Biochemist: The target is a four helix bundle protein: MKSFRDLNIWKNAIKLVKLIYEITQTFPNSEIYGLTSQIRRAAVSVPSNIAEGHIRRHTAEFKQFLFIALGSLAELETQITISNELGYVNKDSKETVIQTIVVLSKQIRSLISKLTPNPQPLTPKI

The starting minibinder is: MNFSEVLDKYKEIFIERAEKSSGEEDDLYEIAEEVYAEMKKESPEYAQTIYKLLVVLLVAYLYSD

Modelled complex:
């Protein structure tokens, strides 16, 4: 029987958001509207795109939103790397975030593989 | 309460209600909306982020093997 308590994609999405909010709490106040806000937005964009993709339709458009979530993970990896180069994030924290990104990316790609390719024919807009 | 404490509280509330429901998509979304409304009153700064995580949870459930 299915359970809500052993869903790895959810656990890793939670871990990622928690890590980013905890790490960015110590960023300089000068970054509140800069890197702090950007990195938190990228982290939240991952679950946001999974949610957005499913809320309206759970079919072919969901797959497109999952690819957008993968893009947000790539953006976040760049931002955490920059944060480490600026001295805001230590090496261990950066590595933990990157490892979580890698695992979550694999899980999102696995979900994409379970979805049927969009069978809809292309329809001219005009 | 910090983000983790709010998340843990409302995740458990969601799961408890979802386990008593049909487990169908529409019921899970209805529960998520109820929990969001309650959470917004207590912790408005975290409510939107946690709601999206609850939607990810129900999505993960719906597509689990």
């Amino acid at each position: 029987m299915k359970s809500f308590r052993d869903l790895n994609i959810w656990k890793n999405a939670i871990k990622l958001v928690k890590l980013i909010y905890e790490i960015t709490q110590t960023f300089p106040n000068s970054e509140i509207y800069g890197l702090t806000s950007q990195i938190r937005r990228a982290a939240v964009s991952v679950p946001s795109n999974i949610a957005e993709g499913h809320i309206r339709r759970h079919t072919a458009e969901f797959k497109q939103f999952l690819f957008i979530a993968l893009g947000s993970l790539a953006e976040l990896e760049t931002q955490i790397t920059i944060s480490n180069e600026l001295g805001y994030v230590n090496k261990d924290s950066k590595e933990t975030v990157i490892q979580t990104i890698v695992v979550l990316s694999k899980q999102i790609r696995s979900l994409i593989s379970k979805l049927t390719p969009n069978p809809q024919p292309l329809t001219p807009k005009i | 309460m910090n983000f983790s404490e709010v998340l843990d509280k409302y995740k458990e509330i969601f799961i408890e209600r979802a386990e008593k429901s049909s487990g169908e998509e529409d019921d899970l979304y209805e529960i998520a909306e109820e929990v969001y409304a309650e959470m917004k009153k207590e912790s408005p700064e975290y409510a939107q982020t946690i709601y999206k995580l609850l939607v990810v949870l129900l999505v993960a459930y719906l597509y689990s093997d």

Structural biologist: Every structure and outcome here comes from prediction, with nothing measured in a lab.

Biochemist: With the starting binder as our template, what does L57F do?

Structural biologist: It ranks lower. Binder L57, in helix 3, rests against target F4 and W10. The mutant has no reliable pose, so I can only infer that a bulky ring crowds those aromatic side chains.

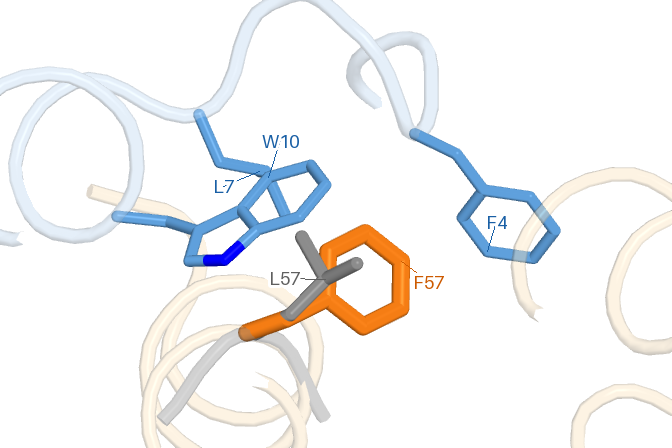
L57F near target F4, L7 and W10, with the old side chain gray, the new one orange and target residues blue. These views use one predicted model apiece and draw its polar contacts as dashes; some don't hold up in repeat predictions, and the text doesn't count them.

Biochemist: What about A18V with Y61H?

Structural biologist: The pair is predicted to be harmful. Binder A18, in helix 1, touches target F4, while Y61, in helix 3, lies along target K2, S3 and F4, with a backbone hydrogen bond to K2. Both edits alter the surroundings of F4, but the mutant's placement is uncertain and neither can be singled out.

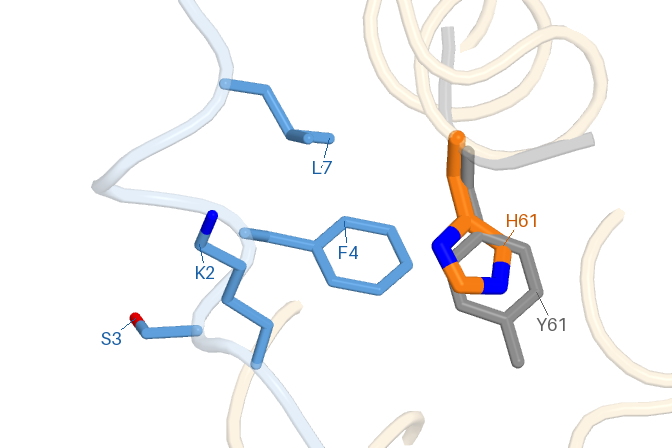
Y61H beside target K2, S3, F4 and L7.

Biochemist: And K11I with Y63N?

Structural biologist: That mutant ranks lower. Binder K11 leans on target W10, and binder Y63 nestles among target H54, F62, L111 and L115. A small, polar asparagine may cover that largely hydrophobic patch poorly, though either edit could be responsible and no dependable pose emerges.

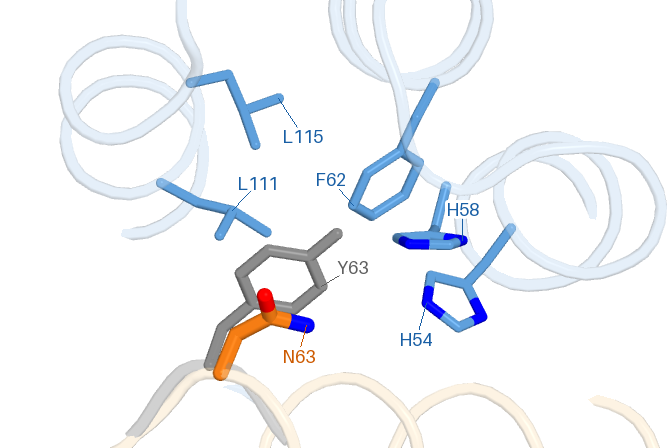
Y63N, laid onto the template's pose, near target H54, F62, L111 and L115.

Biochemist: How does F3P fare?

Structural biologist: It ranks far lower. Binder F3, early in helix 1, covers target V17 and K18. Proline removes the ring and constrains the backbone; either might matter, but the modelled complex is too uncertain to tell.

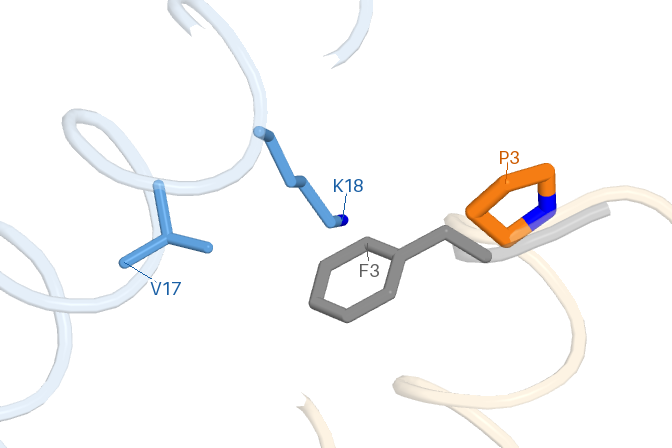
F3P, laid onto the template's pose, beside target V17 and K18.

Biochemist: What happens with V59Q?

Structural biologist: It is predicted to be harmful. Binder V59, in helix 3, meets the rings of target H54 and F62. The mutant cannot be placed confidently, but a polar amide plausibly suits this spot less than a hydrocarbon does.

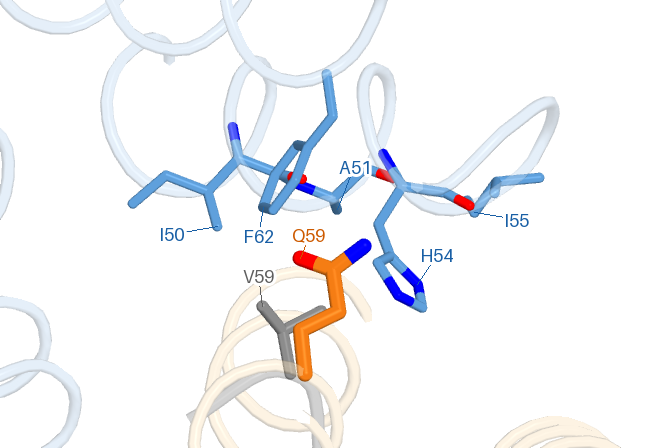
V59Q, overlaid on the template's pose, near target I50, H54 and F62.

Biochemist: And L62I?

Structural biologist: It ranks about the same, so the template stays. At this binder position, both residues hydrogen-bond to target K2 through the backbone, which probably makes side-chain shape unimportant.

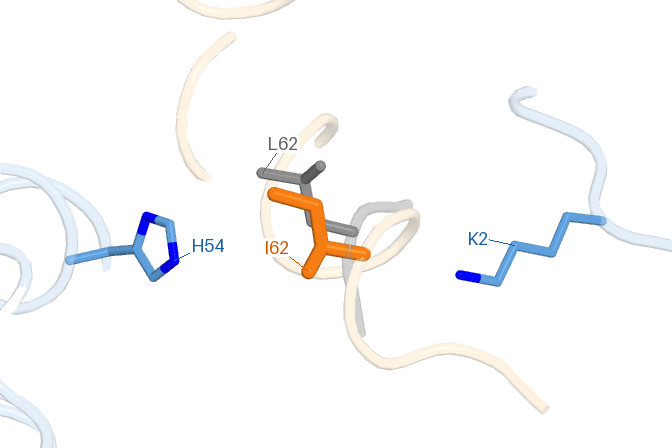
L62I near target K2 and H54.

Biochemist: What does F14I do?

Structural biologist: This one ranks lower. Binder F14, in helix 1, sits against target F4. Isoleucine is hydrophobic too, so the ring's reach or flat face may be what counts, although there is no trustworthy pose to check.

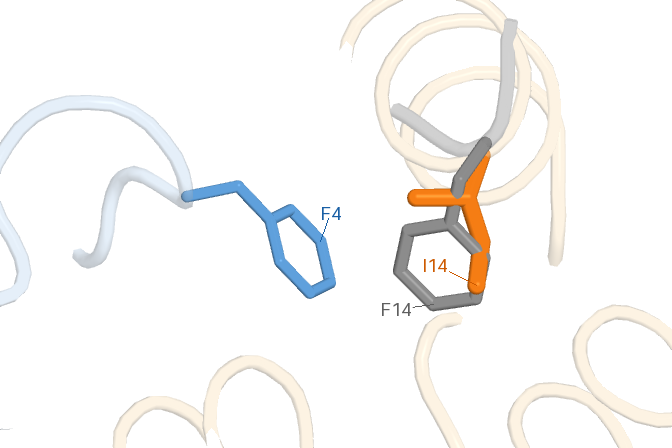
F14I next to target F4.

Biochemist: How about L58V?

Structural biologist: It is predicted to be harmless, but isn't kept. Binder L58 only grazes target F4, and valine makes no lasting contact. Binder E19 loses its salt bridge to target R5, and binder Y61 leaves target S3, suggesting both contacts are dispensable.

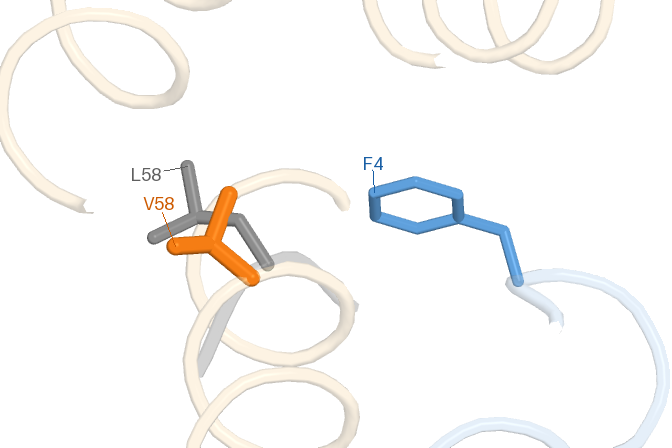
L58V near target F4.

Biochemist: And F3Y together with A18M?

Structural biologist: Together they rank far lower. Tyrosine adds a hydroxyl where the binder meets target V17 and K18, and methionine adds bulk against target F4. Both mutants that enlarge A18 do poorly, hinting at tight space, but neither isolates that edit or gives a reliable pose.

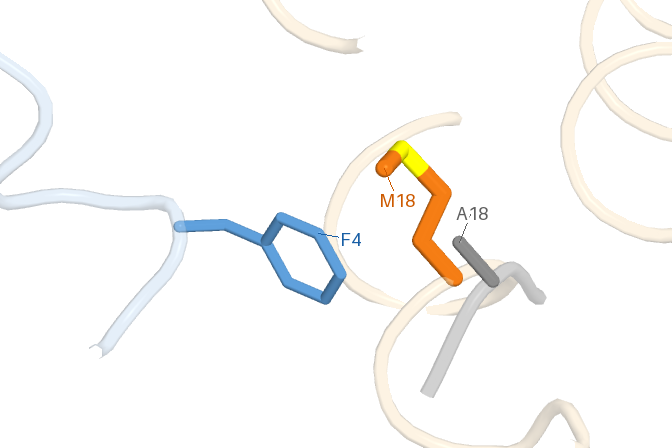
A18M beside target F4.

Biochemist: What comes of D65F?

Structural biologist: The ranking is essentially unchanged, and the template keeps D65. That terminal aspartate has no stable partner, whereas phenylalanine reaches target I9, Q107, S110, L111 and K114, with backbone hydrogen bonds to N8 and I9. Contacts with target K2, S3 and R5 are lost elsewhere, perhaps cancelling the gain.

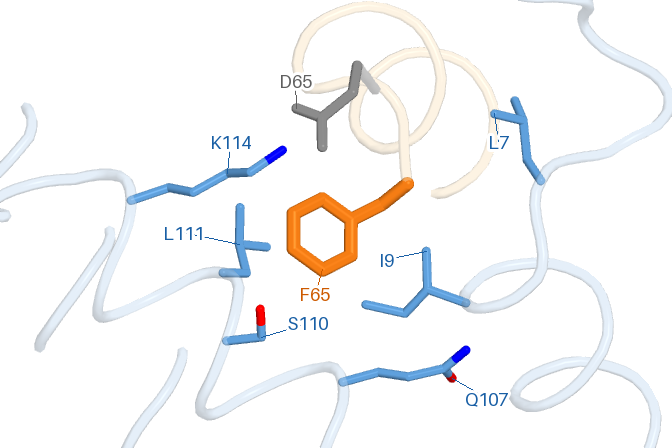
D65F near target I9, Q107, S110, L111 and K114, with the old binder laid onto the new pose.

Biochemist: What about Y10M with G23K?

Structural biologist: This pair is predicted to be helpful and becomes the template. Binder Y10, in helix 1, has no persistent target contact, and methionine just brushes target W10. Loop position 23 has no steady partner before or after. Binder S4 gains a hydrogen bond to target K18, while contacts with target S3 and R5 drop away. These shifts don't clearly explain the improvement or credit either edit.

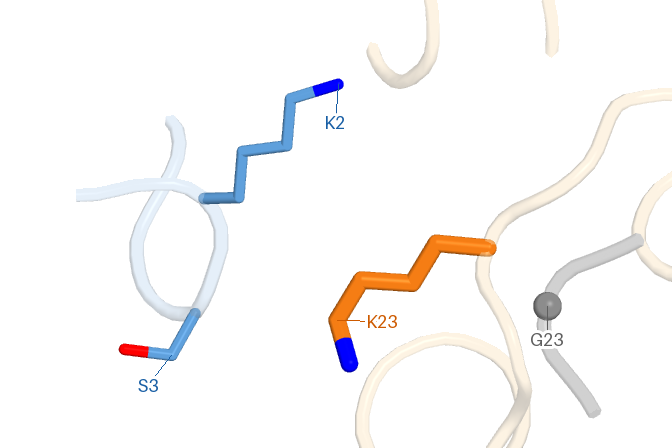
G23K with target K2 and S3.

Biochemist: And K52Y?

Structural biologist: It ranks higher and is carried forward. In the template, binder K52, in helix 3, touches target A51. Tyrosine keeps that contact, spreads onto target S48 and I55, and hydrogen-bonds to target E52. The site seems to suit a ring that covers small and hydrophobic residues while offering its hydroxyl to a carboxylate.

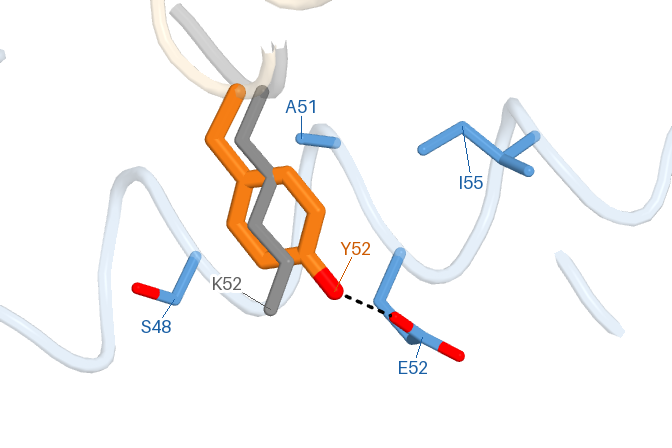
K52Y among target S48, A51, E52 and I55.

Biochemist: How do V56L and Y61E do together?

Structural biologist: They are predicted to be very harmful. Binder V56 fits among target W10, P47, I50 and A51, and binder Y61 now lies against target R5 and L7, with a backbone hydrogen bond to R5. Leucine might overfill its pocket, or glutamate might put charge on a hydrophobic surface. With no convincing pose, both remain guesses.

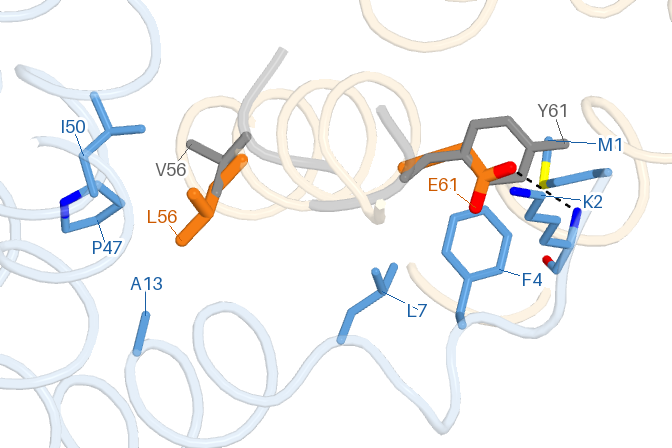
V56L and Y61E near target F4, L7, A13, P47 and I50.

Biochemist: What does L57G do?

Structural biologist: It ranks far higher, giving us a new template. The leucine presses on target L7 and W10, whereas glycine only skims them and F4. Elsewhere, binder F3 gains contact with target V17 and Y21, and binder L7 with target V17, though some other helix 1 contacts go. Binder K11 also stops sitting near the like-charged target K11. Since phenylalanine at 57 ranks lower, I infer that removing bulk here lets the binder settle better.

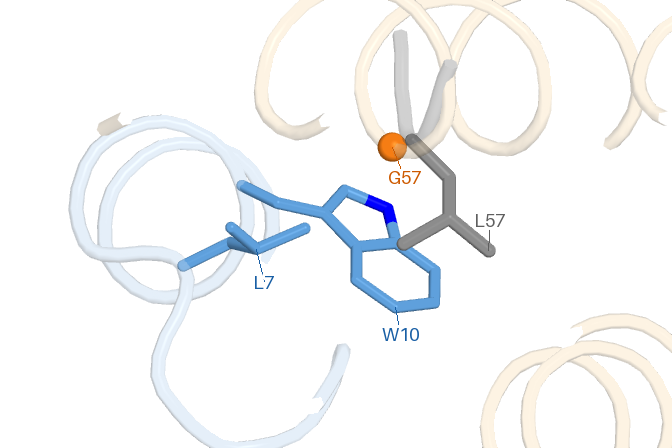
L57G beside target L7 and W10.

Biochemist: And L7F combined with D65F?

Structural biologist: The combination ranks lower. Binder L7 touches target V17, and phenylalanine adds target K18. Binder F65 again bonds to the backbone of target N8 and I9 and meets I9, S110, L111 and K114. These added contacts don't explain the drop. D65F alone is neutral on the starting template, which casts suspicion on L7F, but the background differs.

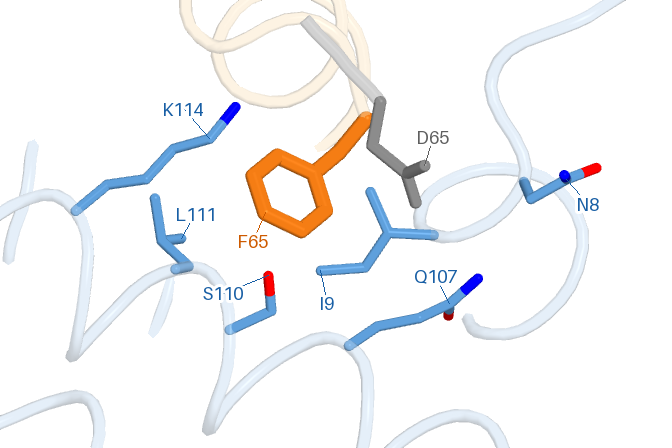
D65F near target N8, I9, S110, L111 and K114.

Biochemist: What about L28V with A60F?

Structural biologist: That mutant ranks far lower. Binder position 28, in helix 2, touches target F4 either way. Binder A60 sits against target L7 and I9, while phenylalanine contacts I9, I50 and L111. Salt bridges from binder E12 to target R5 and binder E25 to target R57 disappear, as does E25's contact with target H54. The ring may wedge the surfaces out of alignment, though L28V could contribute.

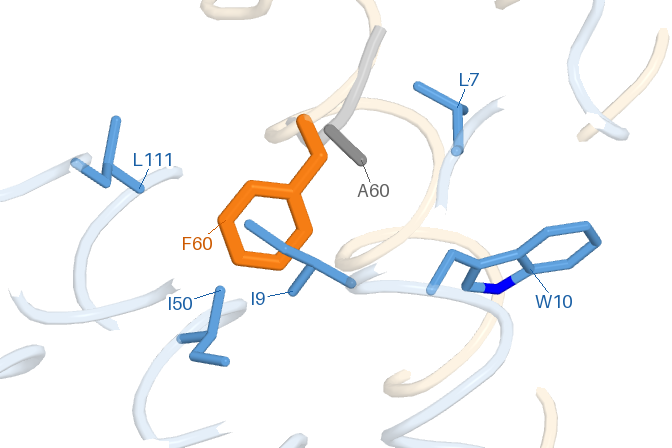
A60F among target L7, I9, W10, I50 and L111.

Biochemist: And E5S with V59I?

Structural biologist: They are predicted to be harmless, with no real gain, so the template stands. Binder position 5 has no steady target contact either way. At 59, isoleucine keeps target H54 and adds I50 and F62, while other contacts come and go. Set beside V59Q, this suggests the position tolerates a little extra bulk if it stays hydrophobic.

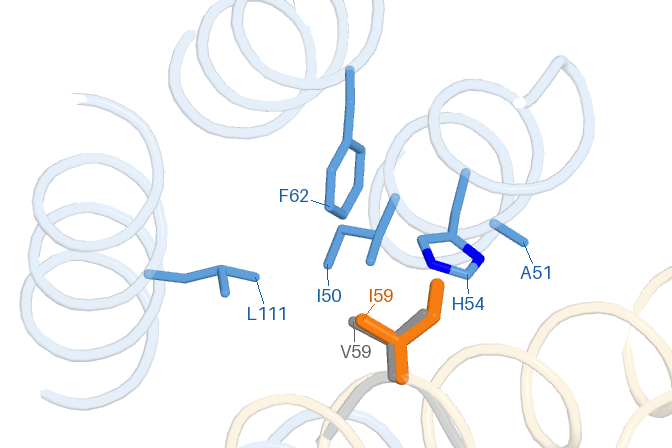
V59I near target I50, H54 and F62.

Biochemist: Which design is best overall?

Structural biologist: The one carrying Y10M, G23K, K52Y and L57G, which ranks far higher than the start and has a confidently predicted interface: MNFSEVLDKMKEIFIERAEKSSKEEDDLYEIAEEVYAEMKKESPEYAQTIYYLLVVGLVAYLYSD

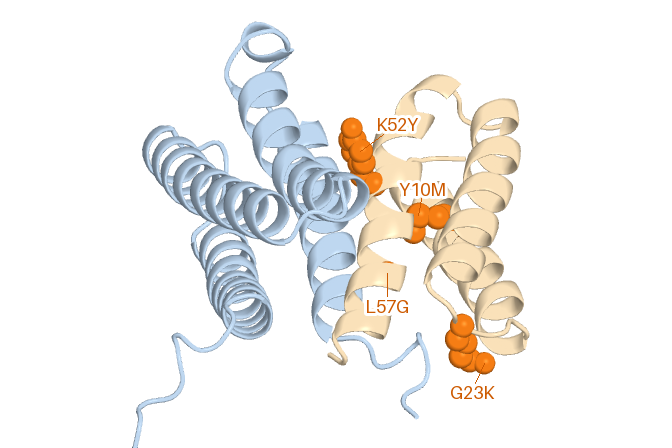
The final complex, with the target pale blue, the binder pale orange and side chains that differ from the start as orange spheres.

Biochemist: So what does this target want from a binder?

Structural biologist: The predictions favor a closely fitted hydrophobic face, built mainly from helices 1 and 3. In helix 1, they favor phenylalanine at binder position 3, against target V17 and Y21, and at 14, against target F4 and W10. In helix 3, they favor tyrosine at 52, reaching target E52, glycine at 57, leaving room by target W10, and valine or isoleucine at 59, against target H54.

Small residues at binder positions 18, 56 and 60 and tyrosines at 61 and 63 also look worth keeping, though that evidence comes from paired edits. Acidic binder residues meet target R5, K18 and R57 in the model, but their individual value is untested.

The predictions argue against proline at binder position 3, bulk at 57, a polar amide at 59 and losing the ring at 14. Extra contacts alone, like those from binder F65, don't guarantee a higher rank.